Interviewer: The target is an FAD-binding monooxygenase from Pseudomonadota, possibly just one domain of it: MSDSLPSDVIQAIAISNAKSIGEQPAILANLALAQQIFNQNMQQQIALSQQQAMNQVQMAATAKSIAMIDNCKNQDTIDQLTRDIEKLIRDMDMMQNRRGTAG

The starting design is a 74-residue minibinder: SKLKLIKLFKEYLELEKENAEESFEEMKKMYKGSDDAEEVEEIFGKKLEKIDGALEEVDELIEEAEEEEEAENN

In silico complex, binder last:
């Protein structure tokens, strides 16, 4: 029997959740980490159970991020989160491709 | 502004959806003809449903934030 969910994925989920509990901006770091692990899993042709676990981590972090953004009132925090999301989007665009220049 | 933040998170969700759709197509090819093909459909179908639900929530937050900015600017 394979316990095919690797300890690295489980450990990343646990570390990500623990960090988000301790710091408000850490939630977006959790999204970036989850996205990176998701991309690594796809590149390594991992088992379906690992994909499902990572999808659940991404969706949990997404729900938490929405709640954080909805409750955020501090302008300094809003500005920091804005910069973090802009970086996350740029990193995702670079990983997916640079195809906007085909013309 | 909070409206800009929420709109940026919407952009992130749209990119995540595109990434999930591309991954779904790759996984469908990888598992075509396999006993696991139905599981691939279920895993990614659920992910896409959750992303769509998150987009809906974010659209509601955008609407609320737009109303707040209009009230403050008038």
């Amino acid at each position: 029997m394979s316990d095919s969910l690797p300890s690295d994925v489980i450990q990343a989920i646990a570390i990500s959740n623990a960090k988000s509990i301790g710091e408000q901006p850490a939630i977006l770091a959790n999204l970036a980490l989850a996205q990176q692990i998701f991309n690594q899993n796809m590149q390594q042709q991992i088992a379906l159970s690992q994909q499902q676990a990572m999808n659940q981590v991404q969706m949990a972090a997404t729900a938490k991020s929405i709640a954080m953004i909805d409750n955020c009132k501090n302008q300094d925090t809003i500005d920091q989160l804005t910069r973090d999301i802009e970086k996350l989007i740029r990193d995702m665009d670079m990983m997916q491709n640079r195809r906007g220049t085909a013309g | 502004s909070k409206l800009k933040l929420i709109k940026l998170f919407k952009e992130y969700l749209e990119l995540e959806k595109e990434n999930a759709e591309e991954s779904f197509e790759e996984m469908k090819k990888m598992y075509k003809g396999s006993d696991d093909a139905e599981e691939v459909e279920e895993i990614f179908g659920k992910k896409l449903e959750k992303i769509d639900g998150a987009l809906e929530e974010v659209d509601e937050l955008i609407e609320e934030a737009e109303e707040e900015e209009e009230a403050e600017n008038n």

Where do they meet?

Designer: The binder's two helices lie against a mostly helical surface. The first covers hydrophobic target residues such as Leu31, Ile69, Ile85 and Met92, while the second runs from the target's Leu48 past Met59 to Asp70. Every structure and outcome here comes from prediction, not measurement.

Interviewer: Each trial changes the template, the best binder so far. The first makes Lys2Met, Tyr12Arg, Tyr31Met and Lys50Tyr. The original residues touch the target's Asp70 region, its Leu31, Leu88 and Met92, its Leu48, and its Met59, respectively.

Designer: This is expected to hurt badly, and no reliable binding arrangement emerges. A charged arginine among hydrophobic residues is a plausible cause, but any of the four could contribute.

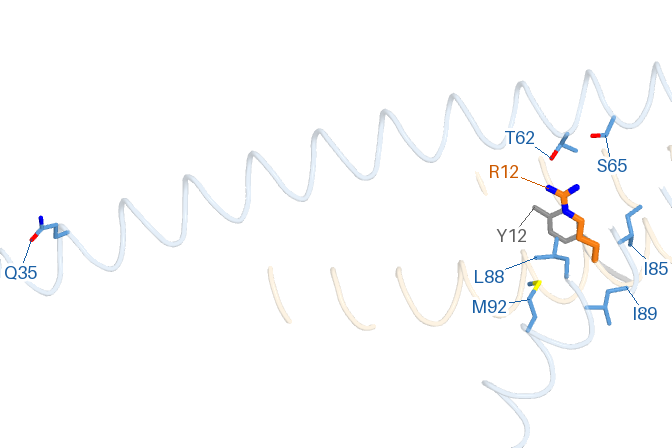
Tyr12Arg near the target's Ile85, Leu88 and Met92, with the old side chain gray, the new one orange and target residues blue. The close-ups each come from a single predicted structure, whose polar contacts are dashed; only those that persist from model to model count as bonds in the text.

Interviewer: Next come Leu15Met, Met27Phe, Ile43His and Gly53Asp. Leu15 rests on target Ile89 and Met92, Met27 grazes Leu48 and Gln51, Ile43 meets Leu48 and Gln52, and Gly53 has no lasting partner.

Designer: Together they are expected to help, and all four enter the template. Met15 additionally reaches target Asp93, Phe27 settles against Leu48 and Gln51, and His43 hydrogen-bonds to Asn55. Asp53 stays out of contact. Fuller packing and the added polar bond probably share the credit.

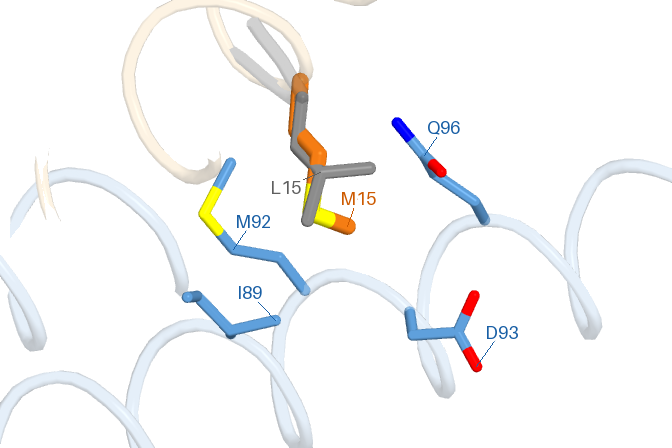
Leu15Met beside the target's Ile89, Met92 and Asp93.

Interviewer: What about Leu8Val, Tyr12Phe, Glu16Arg and Asp36Tyr? Leu8 lies on target Glu86 and Ile89, Tyr12 on its hydrophobic patch, and Asp36 on Leu48. Glu16 hydrogen-bonds to Gln35 and Gln58.

Designer: The set is expected to hurt considerably. Val8 loses target Ile89, Phe12 leaves Leu31, Arg16 bonds to Gln58 and Thr62, and Tyr36 only brushes the surface. The binder's Asn19 and Ser23 also lose target Phe38, suggesting that the first helix sits less well.

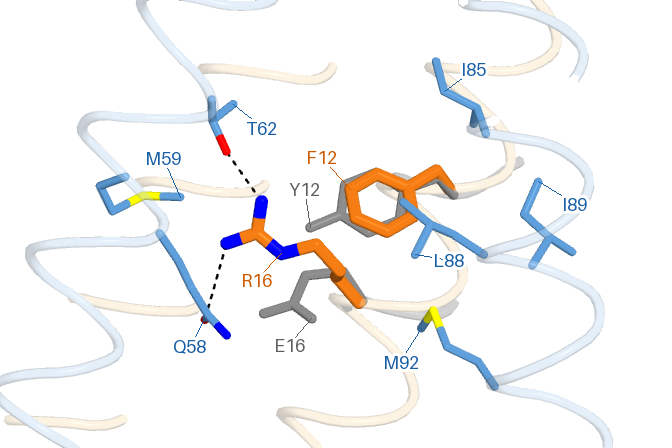
Tyr12Phe and Glu16Arg among the target's Gln58, Thr62, Leu88 and Met92.

Interviewer: Then Lys4Arg, Lys47Tyr and Glu64Lys, all on the binder's helices. Lys4 touches target Thr82 and pairs with Glu86. Lys47 hydrogen-bonds to Asn55 and Gln58 and touches Met59, while Glu64 sits near Asp70.

Designer: These are expected to help and are carried forward. Arg4 keeps the salt bridge, Tyr47 lays its ring against target Asn55, Gln58 and Met59, and Lys64 turns a repulsion with Asp70 into a salt bridge. Both the ring and the charge reversal are plausible contributors.

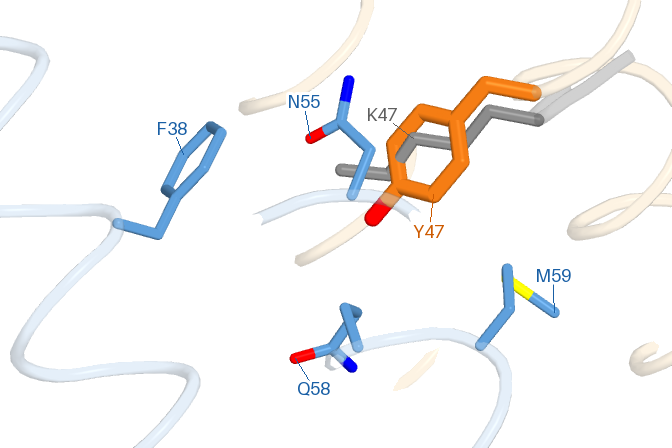
Lys47Tyr with the target's Asn55, Gln58 and Met59.

Interviewer: And Glu16Val alone? In this template, the glutamate simply leans on target Gln58.

Designer: Valine is expected to help, so it stays. It contacts both Gln35 and Gln58 of the target, and the binder's Leu13 gains Thr62. A compact, uncharged side chain probably costs less to bury here than a carboxylate.

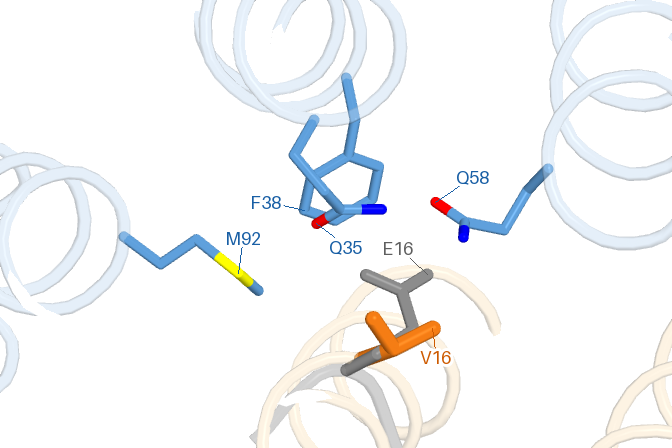
Glu16Val near the target's Gln35, Phe38 and Gln58.

Interviewer: Now Phe9His, Tyr12Asp and Glu18Asp. Phe9 nestles among target Thr62, Ser65, Ile66, Ile69 and Ile85. Tyr12 covers Leu31, Gln35, Leu88 and Met92 and now hydrogen-bonds to Gln58. Glu18 skims Gln96.

Designer: They are expected to hurt severely, and the binder has no dependable predicted placement. Two aromatic anchors become more polar at once, which likely makes them costly to bury against this hydrophobic surface.

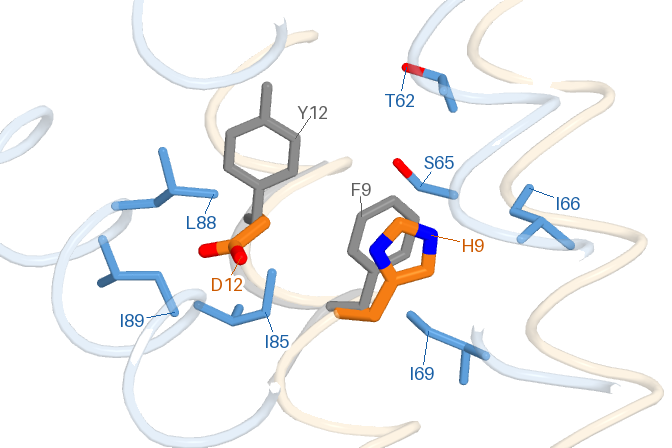
Phe9His and Tyr12Asp, overlaid on the template's pose, near the target's Ile66, Ile69, Ile85 and Leu88.

Interviewer: What happens with Tyr47Ala? That tyrosine spans target Asn55, Gln58 and Met59.

Designer: This one change is expected to hurt a great deal. Alanine reaches only Asn55, and contacts shift as far away as the binder's Lys2. The large side chain appears to steady the whole arrangement, though this doesn't measure its advantage over the original lysine.

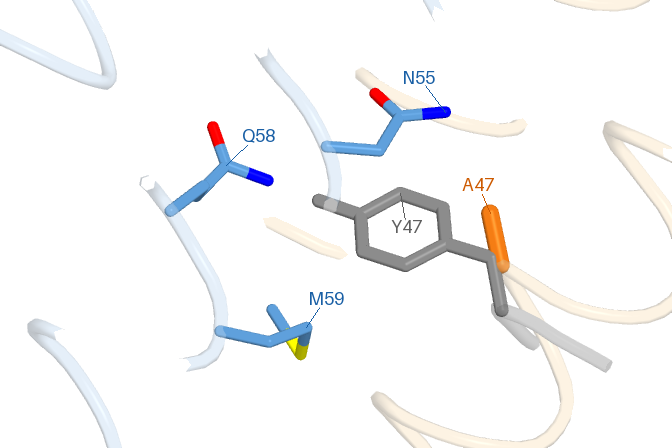
Tyr47Ala facing the target's Asn55, Gln58 and Met59.

Interviewer: Consider Tyr12Trp, Glu22Asn and Phe44Leu. Tyr12 has its patch and its bond to target Gln58, Glu22 forms a salt bridge with Arg99, and Phe44 lightly touches Gln51 and Asn55.

Designer: Expect these to hurt substantially. Trp12 picks up target Ile89 but gives up Met92 and the Gln58 bond. Neither Asn22 nor Leu44 holds a contact. The bigger ring may fit poorly, although the lost salt bridge could matter too.

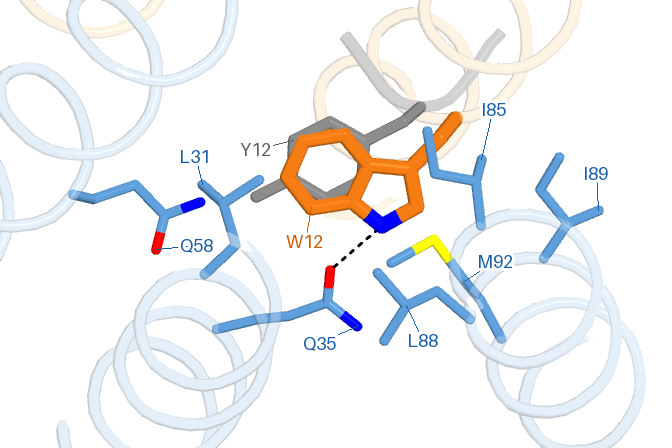
Tyr12Trp amid the target's Leu31, Gln35, Leu88 and Ile89.

Interviewer: How about Glu11Thr, Tyr12Val and Leu13His? Glu11 rests on target Ile89 and Leu13 on Thr62, either side of the tyrosine covering Leu31 and Met92.

Designer: The trio is expected to hurt heavily. Thr11 keeps its contact and His13 adds a hydrogen bond to target Thr62, but Val12 misses Gln35, Gln58 and Met92. Valine is probably too short to span that space.

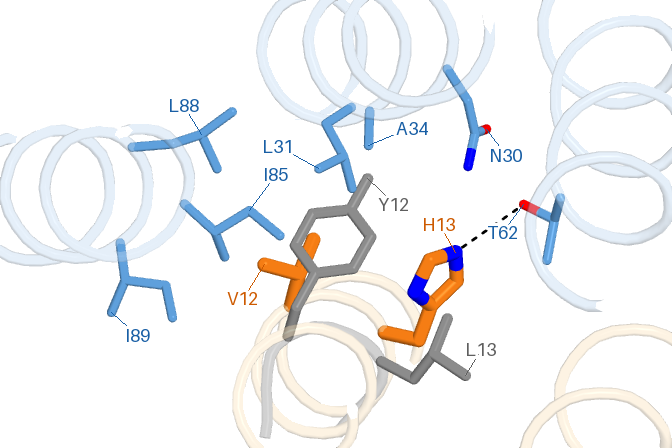
Tyr12Val and Leu13His near the target's Leu31, Thr62 and Leu88.

Interviewer: The next trial has Leu5Trp, Phe27Leu and Val40Met. Leu5 fits among target Ile69, Ile78, Leu81 and Thr82. Phe27 and Val40 both meet Leu48, with Phe27 also on Gln51.

Designer: It is expected to hurt greatly, with no trustworthy model of the complex. Tryptophan might overcrowd a pocket that accommodates leucine, but without reliable contacts that remains a guess.

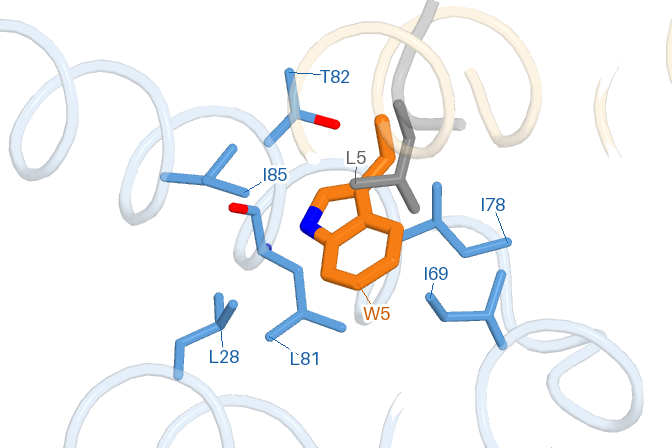
Leu5Trp by the target's Ile69, Ile78, Leu81 and Thr82.

Interviewer: His43Ile restores a starting residue. The histidine touches target Gln52 and hydrogen-bonds to Asn55.

Designer: Going back is expected to hurt. Isoleucine regains target Leu48 but cannot bond to Asn55, and the binder's Glu39 loses its bond to Gln52. This amide-rich spot seems to prefer a polar partner over extra hydrophobic contact.

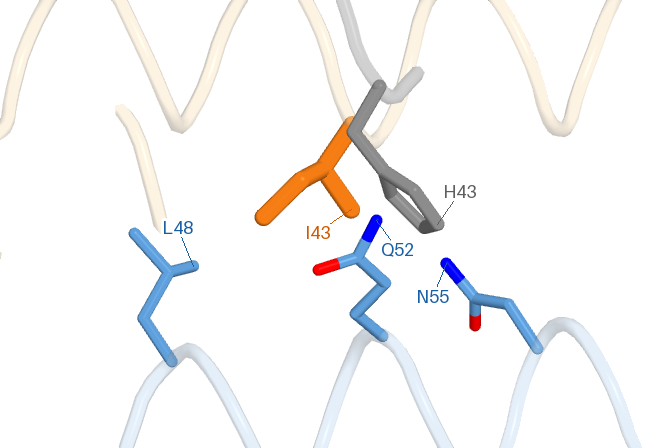
His43Ile with the target's Leu48, Gln52 and Asn55.

Interviewer: Take Ser1Asn, Glu11Val, Tyr12Ile and Val40Ala. Ser1, at the binder's tip, brushes target Gln75 and Ile78. Glu11 touches Ile89, Tyr12 bridges Leu31, Gln58 and Met92, and Val40 meets Leu48.

Designer: The combination is expected to hurt sharply. Positions 1, 11 and 40 keep their partners, whereas Ile12 trades all the tyrosine's contacts for target Ile85 and Ile89. That makes position 12 the likeliest cause, and suggests hydrophobicity alone is insufficient there.

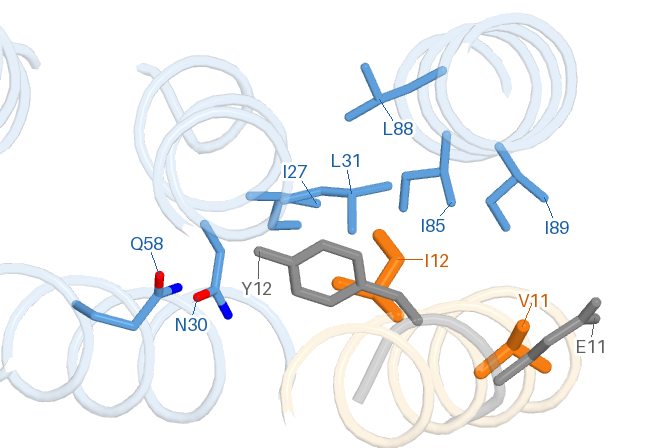
Tyr12Ile and Glu11Val near the target's Leu31, Ile85 and Ile89.

Interviewer: And Phe9Ile, Tyr12Phe and Glu18Tyr? Phe9 extends from target Thr62 to Ile85, Tyr12 offers its hydroxyl to Gln58, and Glu18 just reaches Gln96.

Designer: Here the changes are expected to hurt a lot. Ile9 retains only target Ile69 and Ile85, and Phe12 loses Gln35, Gln58 and Leu88. Tyr18 does settle on Gln96, but that apparently cannot offset the thinner central packing.

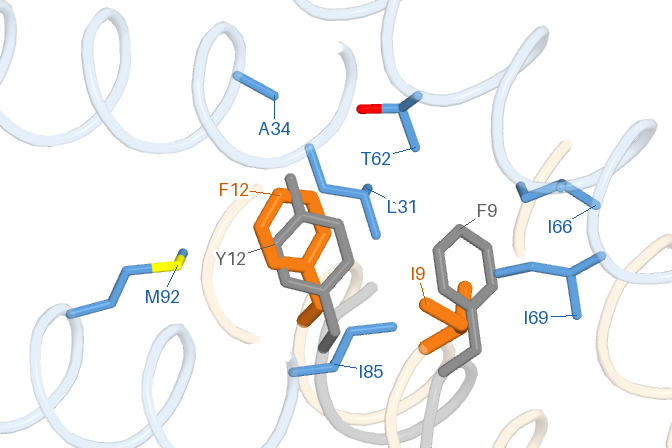
Tyr12Phe and Phe9Ile among the target's Leu31, Ile69, Ile85 and Met92.

Interviewer: Tyr12Phe also comes with Glu26Val and Lys64Tyr. Besides the tyrosine's bond to target Gln58, this involves Glu26 on Met42 and Lys64 paired with Asp70.

Designer: That is expected to hurt, though less drastically. Phe12 preserves the tyrosine's packing and Val26 stays on target Met42, but the Gln58 hydrogen bond and Asp70 salt bridge both disappear. Either loss could be responsible.

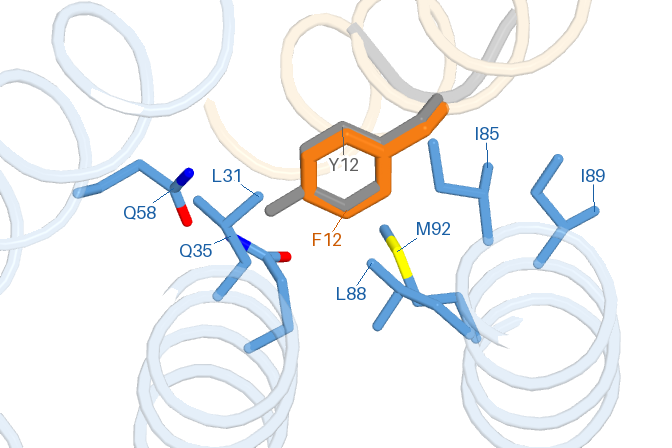
Tyr12Phe beside the target's Leu31, Gln35, Gln58 and Met92.

Interviewer: What of Asn19Phe, Phe27Leu and Ile51Val? Asn19 touches target Phe38 and hydrogen-bonds to Gln35, Gln96 and Arg99. Phe27 covers Leu48 and Gln51, and Ile51 grazes Met59.

Designer: They are expected to hurt markedly. Phe19 lies against target Phe38, Asn39 and Met92 without those hydrogen bonds, and Leu27 moves to Met42. Val51 differs little. The new packing probably cannot replace the polar network and the ring on Leu48.

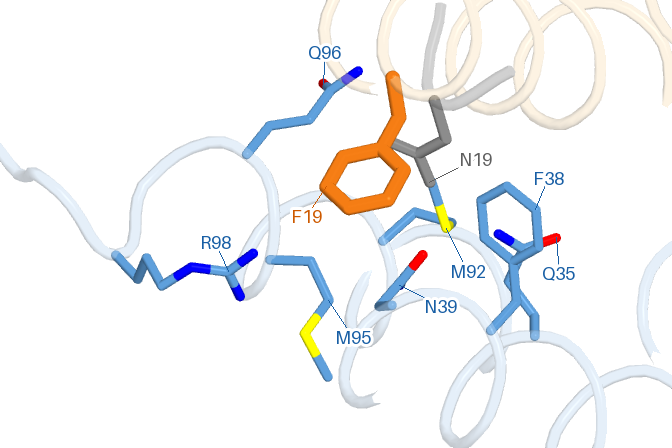
Asn19Phe near the target's Gln35, Phe38, Met92 and Gln96.

Interviewer: Then there are Tyr12Met, Phe27Gln, Leu61Val and Lys64Tyr. The two rings cover the target's Leu31 and Leu48 patches, respectively, while Leu61 and Lys64 both engage Asp70.

Designer: This group is expected to hurt badly. Met12 keeps just target Leu88 and Met92, and Gln27 bonds to Gln51 but leaves Leu48. Val61 still touches Asp70, while Tyr64 loses the salt bridge. The losses likely add up across the interface.

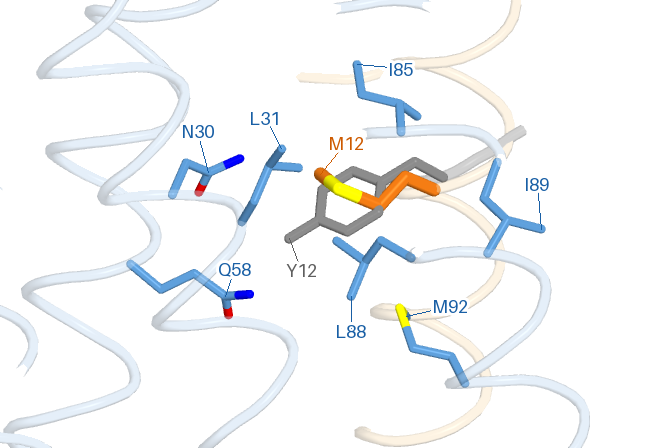
Tyr12Met with the target's Leu31, Gln58, Leu88 and Met92.

Interviewer: Which design is best overall?

Designer: The template reached with Glu16Val: SKLRLIKLFKEYLEMVKENAEESFEEFKKMYKGSDDAEEVEEHFGKYLEKIDDALEEVDELIEKAEEEEEAENN

It also carries Lys4Arg, Leu15Met, Met27Phe, Ile43His, Lys47Tyr, Gly53Asp and Glu64Lys. It is predicted to bind far better than the start, with a confidently modelled interface.

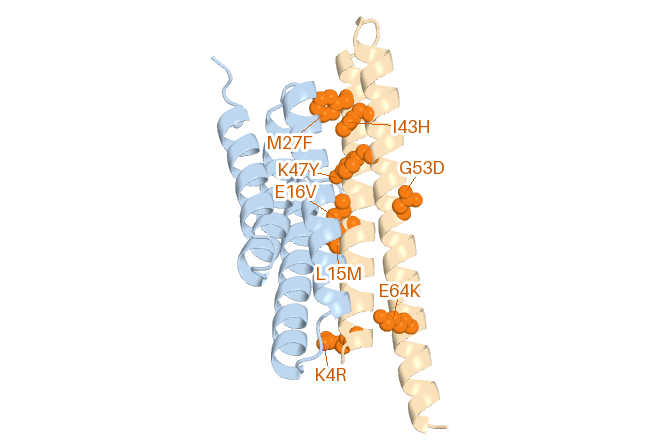
The final complex, with the target pale blue, the binder pale orange and side chains that differ from the start as orange spheres.

Interviewer: So what does this target want from a binder?

Designer: The predictions favor a hydrophobic stripe of Leu5, Phe9, Tyr12 and Met15 along the first helix, with Phe27 over target Leu48. Tyrosine seems to suit position 12 by combining broad packing with a bond to target Gln58. Every trial replacing it fares worse, though it is never changed alone.

Single changes give the clearest evidence, favoring compact valine over glutamate at 16, hydrogen-bonding histidine over isoleucine at 43, and a large tyrosine over alanine at 47. Grouped changes more tentatively support Asn19's hydrogen bonds and complementary charges, with Arg4, Glu22 and Lys64 facing target Glu86, Arg99 and Asp70.

The predictions argue against putting charge into the hydrophobic stripe, shrinking its aromatic anchors, crowding it with tryptophan, or trading well-placed polar bonds for hydrophobic bulk.